Engineer: The target is a DUF4411 family protein from Stomatobaculum, possibly a single domain, and the binder is a nanobody against a largely helical site.

Target: MKREIFLIDTNAFISPYRTYYPFDLAPSFWGFLEQSMATGDIVLLDVVYDEVTKGDDDLSQWLSGVAPQCLKRGQADILAVYKQILNDIQQAKTHTGQPLYNAKALNEWAQNDIADPWLVATAKARDYTLVSFESPSGALGASTLGRVKIPDEAKKFGVKCCNLFEMMRALQFQFK

Starting nanobody: EVQLVESGGGLVQAGGSLRLSCVASGIDINKRAMAWYRQPPGNERDWVATIGPFSITYADSVKGRFTVSRDNAKNTLYLQMNSLEPEDTATYYCWDNKNKIWGQGTLVTVSS

Backbone model:
């Protein structure tokens, strides 16, 4: 039986911090993240670390202080999948043969410092479960889209996605 | 300038206890993860324990025997080592996760 390893996106830090798990009310959630990163059950990608820590708040200070050695995205296996993902979105078509993604969507994902395609690529190359806050498109292919969504590309590449609560349950976290 | 200075190592018989200290300067140890590592003779450094703002985590090999703590007033990290075994013989290092800085190490020798 293989151990399930989770790859988290930026919103796994930002959304809890800003909304429902502030540090003073839910310290055990942040302890869970500290422990899970320390044990390697949660992997932190370099581009996600950079995005969270470019801020100037308590979350940024916390992550810069507790993050383990981040996974570097530019490794050969990850880069190969990243190129496949960028090619896939350029070639994708609607049901009627029009481009599935408009220029805005393509340009957004082509930026080297945008985490989303790197997250899908990393999860595929290393067989991680990708934690995402995005919902899949309801009718993918019906019309041209202005954004690429992580769950849509993850499905195409056979990457398992889950939400934050699914990860918390899988790692047996409970509030006390 | 950030400095970490370990102390408290020495020779102890199997089953014994030692308390290691790591005095930090130039940082606030309470606002980051601090860790203990150990390097057995002729081997690589092994992770022992991490203390962060919201948690403490131990390697399986030391759970129940070792305890990490810190003293805010003295800016000092501690490692209480109980039920020591010969396999615990190593140079023990303090680690500042944020700055990626090691202390100089303190040698612990556990005799059988």
């Amino acid at each position: 039986m293989k151990r399930e390893i989770f790859l988290i996106d930026t919103n796994a830090f930002i959304s809890p911090y800003r909304t429902y798990y502030p540090f003073d009310l839910a310290p055990s959630f942040w302890g869970f993240l500290e422990q899970s990163m320390a044990t390697g059950d949660i992997v932190l990608l370099d581009v996600v670390y950079d995005e969270v820590t470019k801020g100037d708040d308590d979350l940024s200070q916390w992550l810069s202080g507790v993050a383990p050695q981040c996974l570097k995205r530019g490794q050969a296996d990850i880069l190969a999948v990243y190129k496949q993902i960028l090619n896939d979105i350029q070639q994708a078509k609607t049901h009627t043969g029009q481009p599935l993604y408009n220029a805005k969507a393509l340009n957004e994902w082509a930026q080297n410092d945008i985490a989303d395609p790197w997250l899908v690529a990393t999860a595929k190359a290393r067989d991680y479960t990708l934690v995402s806050f995005e919902s899949p498109s309801g009718a993918l292919g019906a019309s041209t889209l202005g954004r690429v969504k992580i769950p849509d590309e993850a499905k195409k590449f056979g990457v398992k996605c889950c939400n934050l609560f699914e990860m918390m349950r899988a790692l047996q976290f409970q509030f006390k | 300038e950030v400095q970490l200075v370990e102390s408290g190592g020495g020779l102890v018989q199997a089953g014994g206890s030692l308390r290691l200290s790591c005095v930090a300067s130039g940082i606030d140890i309470n606002k980051r993860a601090m860790a203990w590592y150990r390097q057995p003779p002729g081997n690589e450094r092994d992770w022992v324990a991490t203390i962060g703002p919201f948690s403490i985590t131990y390697a399986d090999s030391v759970k129940g025997r070792f305890t990490v703590s810190r003293d805010n007033a003295k800016n000092t990290l501690y490692l209480q080592m109980n039920s020591l075994e010969p396999e615990d013989t190593a140079t023990y290092y303090c680690w500042d996760n944020k700055n990626k800085i090691w202390g100089q190490g303190t040698l612990v020798t556990v005799s059988s």

Analyst: Every structure and outcome here is predicted, and none is measured. Numbering is sequential along each chain, with no antibody scheme.

Engineer: Binder R32 rests on target G65, F54 nestles among target F23, P27, W30, E34 and W62, and N97 hydrogen-bonds to the target backbone. Does combining R32Q, F54H and N97L improve binding, or is it a liability?

Analyst: It's a large predicted liability, with no reliable pose. Polar histidine may suit that aromatic patch poorly, but no mutation is isolated.

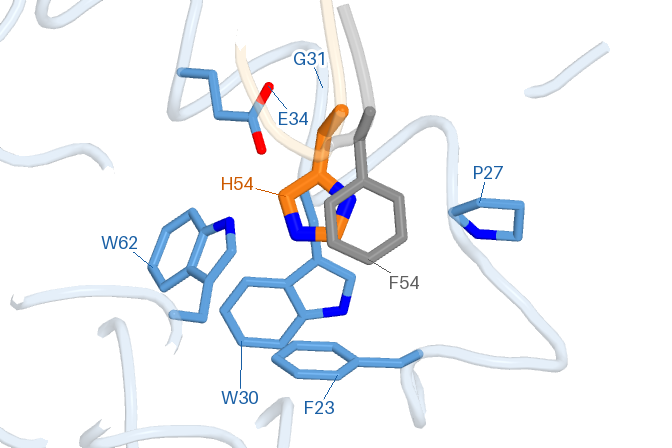
F54H, overlaid on the earlier pose near target F23, W30 and W62, with the old side chain gray, the new orange and target residues blue. These views use one predicted model apiece and draw its polar contacts as dashes; some don't hold up in repeat predictions, and the text doesn't count them.

Engineer: In CDR1, A33 touches target V66 and shares a backbone hydrogen bond with G65. Does the A33L variant weaken or strengthen the association?

Analyst: Strengthens it, as modelled, so A33L is kept. Leucine reaches target E34 and A38, probably filling space alanine cannot. Binder T50 and S55 gain contacts with target Q35, while binder I56 and N97 lose hydrogen bonds.

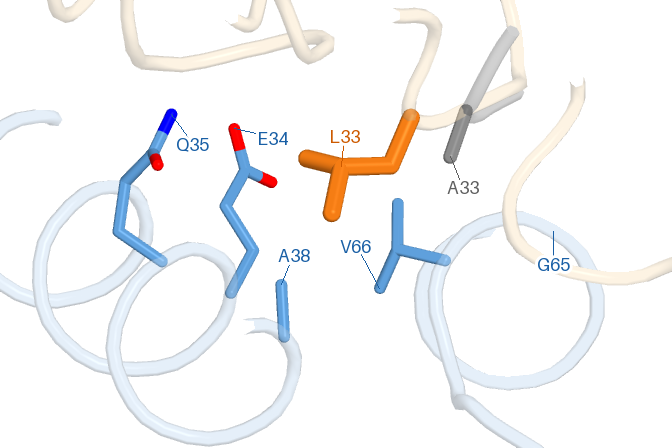
A33L beside target E34, A38 and V66.

Engineer: N30, also in CDR1, has no lasting target contact. Is binding impaired by N30K?

Analyst: No, predicted binding is about the same. Lysine finds no steady partner either, which likely explains it. N30 stays.

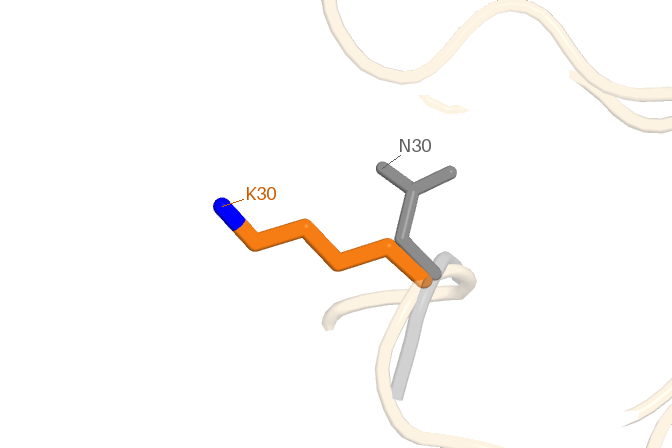
N30K, with no target residue close enough to draw.

Engineer: In CDR2, S55 lies against target G31 and hydrogen-bonds to E34 and Q35. Does S55G make this a weaker binder?

Analyst: Yes, weaker in the prediction. Glycine only grazes those last two residues, suggesting that serine's hydroxyl matters.

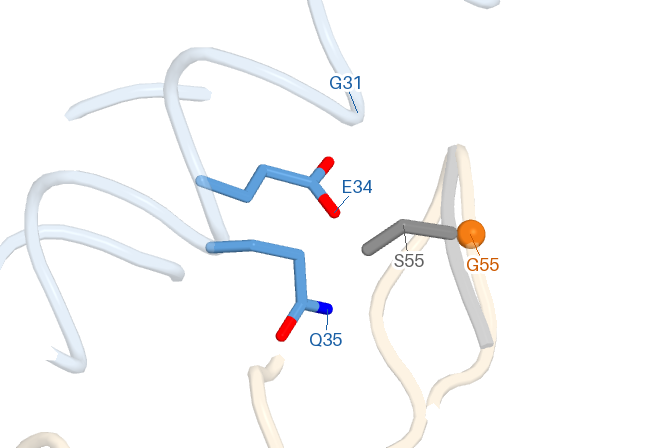
S55G beside target G31, E34 and Q35.

Engineer: Binder R32 meets target G65, G52 brushes target E34, and N97 now skims target A38, V66 and P68. Is R32L with G52Y and N97G an upgrade?

Analyst: No, a steep predicted downgrade, without a dependable pose. Tyrosine may not fit where glycine sits, though the other mutations could contribute.

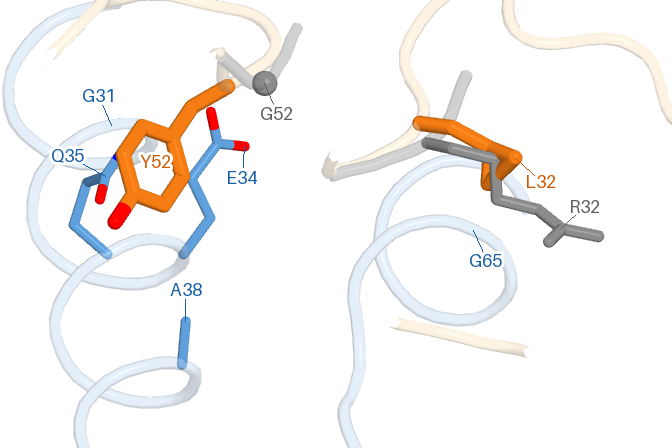
G52Y and R32L, overlaid on the earlier pose near target E34, Q35 and G65.

Engineer: Binder L33 presses on target E34 and A38, while binder G52 and N97 touch only lightly. Does combining L33H, G52H and N97V improve binding, or is it a liability?

Analyst: It's a severe computed liability. No convincing complex forms, so contacts cannot explain it; losing leucine and crowding position 52 are both plausible causes.

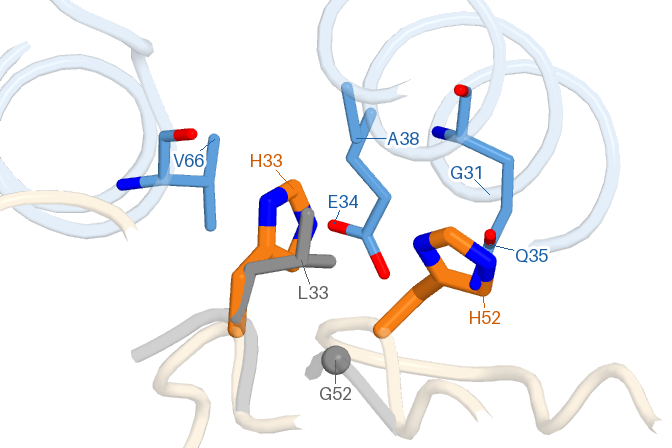
L33H and G52H, overlaid on the earlier pose near target E34, Q35 and A38.

Engineer: N30D, R32Y and N97Q replace an unengaged asparagine, the arginine on target G65 and the asparagine skimming target V66. Does this variant weaken or strengthen the association?

Analyst: Weakens it, by prediction. Y32 still meets target G65, and Q97 hydrogen-bonds to target V66's backbone. However, binder L33 loses target A38 and binder T50 loses target Q35, which may outweigh that bond.

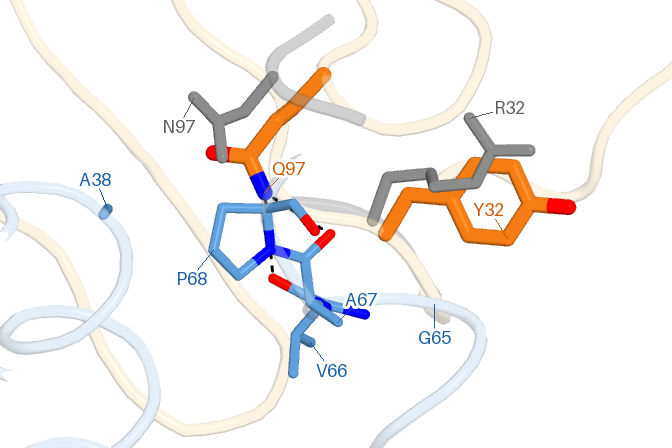
N97Q and R32Y beside target G65, V66 and P68.

Engineer: Binder D28 has no steady partner, K31 grazes target Q61, G65 and V66, and T57 hydrogen-bonds to target Q35. Is binding impaired by D28I, K31L and T57S together?

Analyst: Yes, modelled binding is impaired. The CDR1 replacements gain no contacts, S57 hardly reaches target Q35, and binder L33 and T50 lose packing. Threonine's methyl may help position its hydroxyl, though T57S isn't isolated.

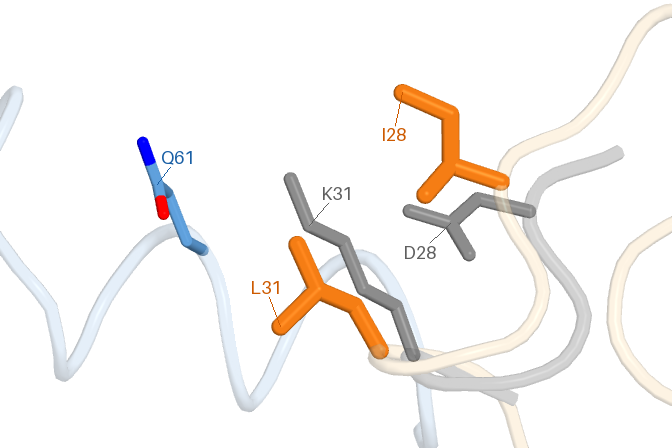
K31L and D28I, with target Q61.

Engineer: In CDR2, P53 sits on target W62 and V66. In CDR3, N97 skims target A38, V66 and P68, and K100 brushes target Q69. Do P53R, N97F and K100Q make this a weaker binder?

Analyst: No, a stronger one by prediction, and all three join A33L in the best design so far. R53 lies against target F23 and W62, forms a salt bridge with D58 and makes a backbone hydrogen bond to E34. F97 covers target A38 and P68 and pairs backbones with Q69, which binder Q100 also contacts. Binder K98 gains a hydrogen bond to target Y49, although binder R32 and S55 lose some packing. Charge pairing and added nonpolar burial probably help, but the credit can't be divided here.

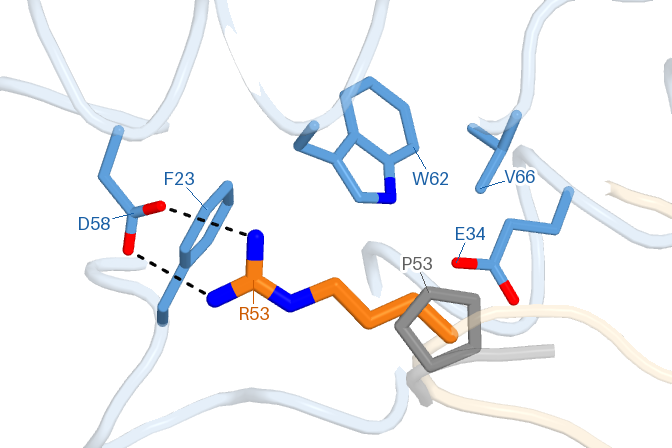
P53R beside target F23, D58 and W62.

Engineer: Binder L33 now touches target E34, A38 and V66. Is L33F an upgrade?

Analyst: No, a major computed downgrade. The ring reaches target W62 and G65 but leaves A38, and binder T50 and S55 lose hydrogen bonds to target Q35. Its bulk seems to displace CDR2.

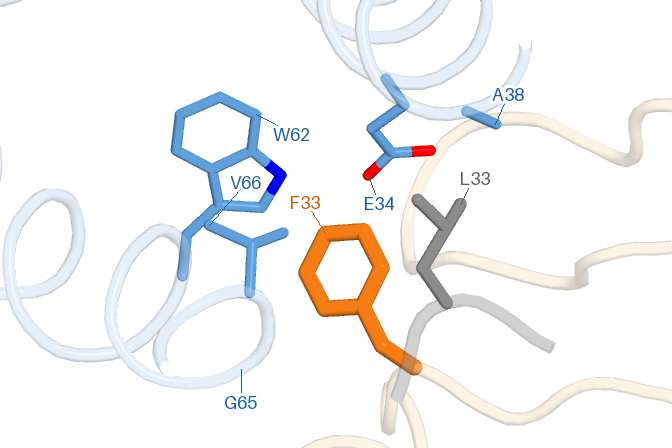
L33F beside target E34, A38, W62 and V66.

Engineer: L33H, T50S and F97Q replace that leucine, the threonine on target Q35 and the ring over target A38 and P68. Does this improve binding, or is it a liability?

Analyst: It's a large liability in the prediction. H33 and Q97 hydrogen-bond to the target backbone along G65 to A67, but S50 disengages, and binder S55 and T57 lose their bonds to target Q35. The new polar contacts apparently cannot replace the hold on that helix.

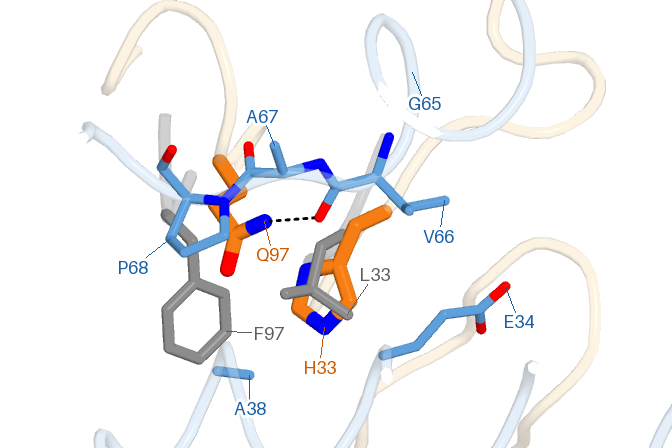
F97Q and L33H beside target A38, G65, V66 and P68.

Engineer: Binder F97 also shares that backbone bond with target Q69. Does F97L alone weaken or strengthen the association?

Analyst: Weakens it, as computed. Leucine keeps target A38 but loses P68 and the Q69 bond, even as binder R32 regains target G65. The broader ring probably spans this surface better.

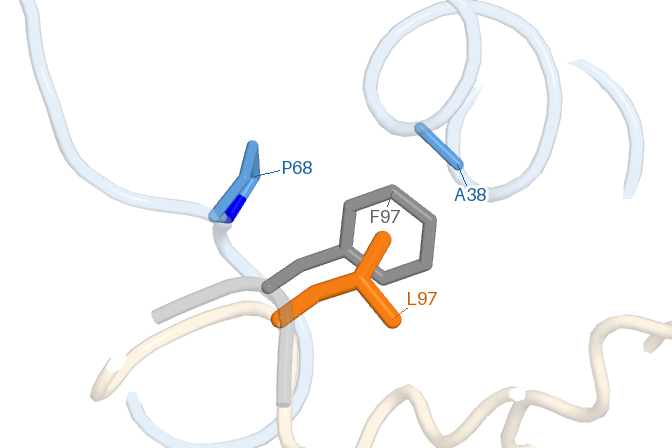
F97L beside target A38 and P68.

Engineer: Binder S55 and T57 both hydrogen-bond to target Q35, and L33 sits between target helices. Is binding impaired by L33F, S55D and T57I together?

Analyst: Yes, predicted binding is badly impaired, with no trustworthy pose. L33F is already costly alone. In addition, aspartate may repel target E34, and isoleucine lacks a hydroxyl for Q35.

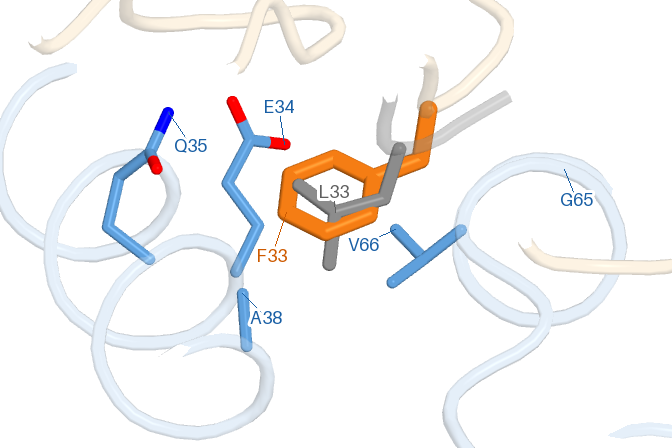
L33F beside target E34, Q35 and A38.

Engineer: Does L33I, swapping the leucine on target E34, A38 and V66 for its isomer, make this a weaker binder?

Analyst: Yes, far weaker as modelled. Isoleucine keeps target E34 and V66 but misses A38, and binder T50, F97 and K98 lose hydrogen bonds. Branching nearer the backbone probably changes how the neighboring loops seat.

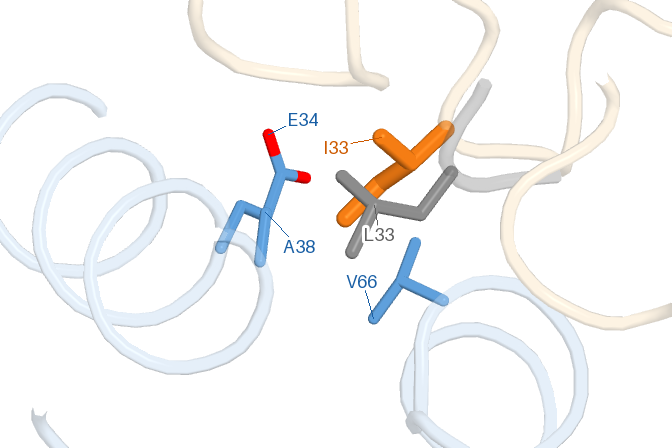
L33I beside target E34, A38 and V66.

Engineer: Binder G52 only brushes target E34 and Q35. Is G52E an upgrade?

Analyst: No, a large predicted downgrade. The nanobody adopts a different pose, where E52 forms a salt bridge with target R73 and a hydrogen bond with N112. The original pose likely cannot accommodate a larger, acidic residue beside target E34.

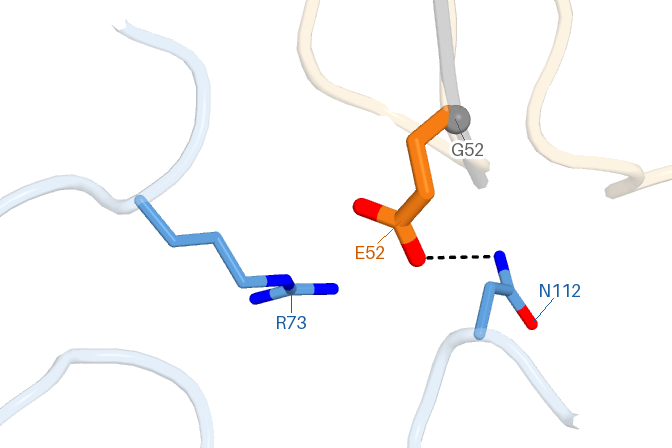
G52E, with the old binder overlaid on the new pose near target R73 and N112.

Engineer: Which design is best overall?

Analyst: The one carrying A33L, P53R, N97F and K100Q, predicted to bind far better than the start: EVQLVESGGGLVQAGGSLRLSCVASGIDINKRLMAWYRQPPGNERDWVATIGRFSITYADSVKGRFTVSRDNAKNTLYLQMNSLEPEDTATYYCWDFKNQIWGQGTLVTVSS

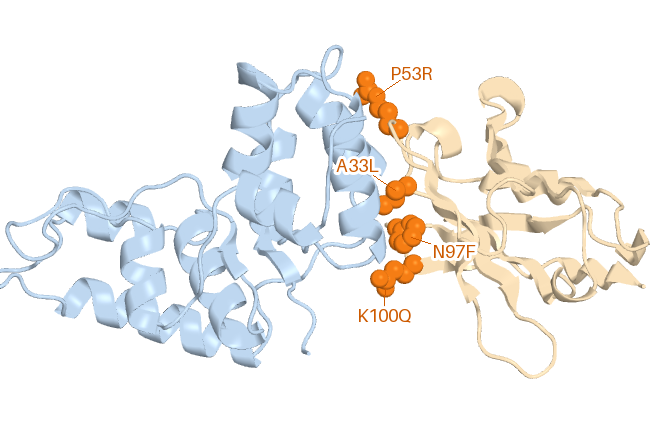
The whole final complex, target pale blue and binder pale orange, with side chains that differ from the start as orange spheres.

Engineer: What does this target want from a binder?

Analyst: The predictions favor leucine at binder position 33, bridging target E34, A38 and V66, and phenylalanine at 97, over target A38 and P68. In CDR2, they favor F54 in the aromatic patch, R53 reaching target D58, and small polar T50, S55 and T57 around target Q35. Binder K98 and Q100 add polar side chains against target Y49 and Q69. Among these choices, only L33, S55 and F97 are supported by single mutations.

They disfavor aromatic or beta-branched residues at 33, replacing G52 with something bulky or acidic, and gaining contacts elsewhere at the expense of the hydrogen bonds to target Q35.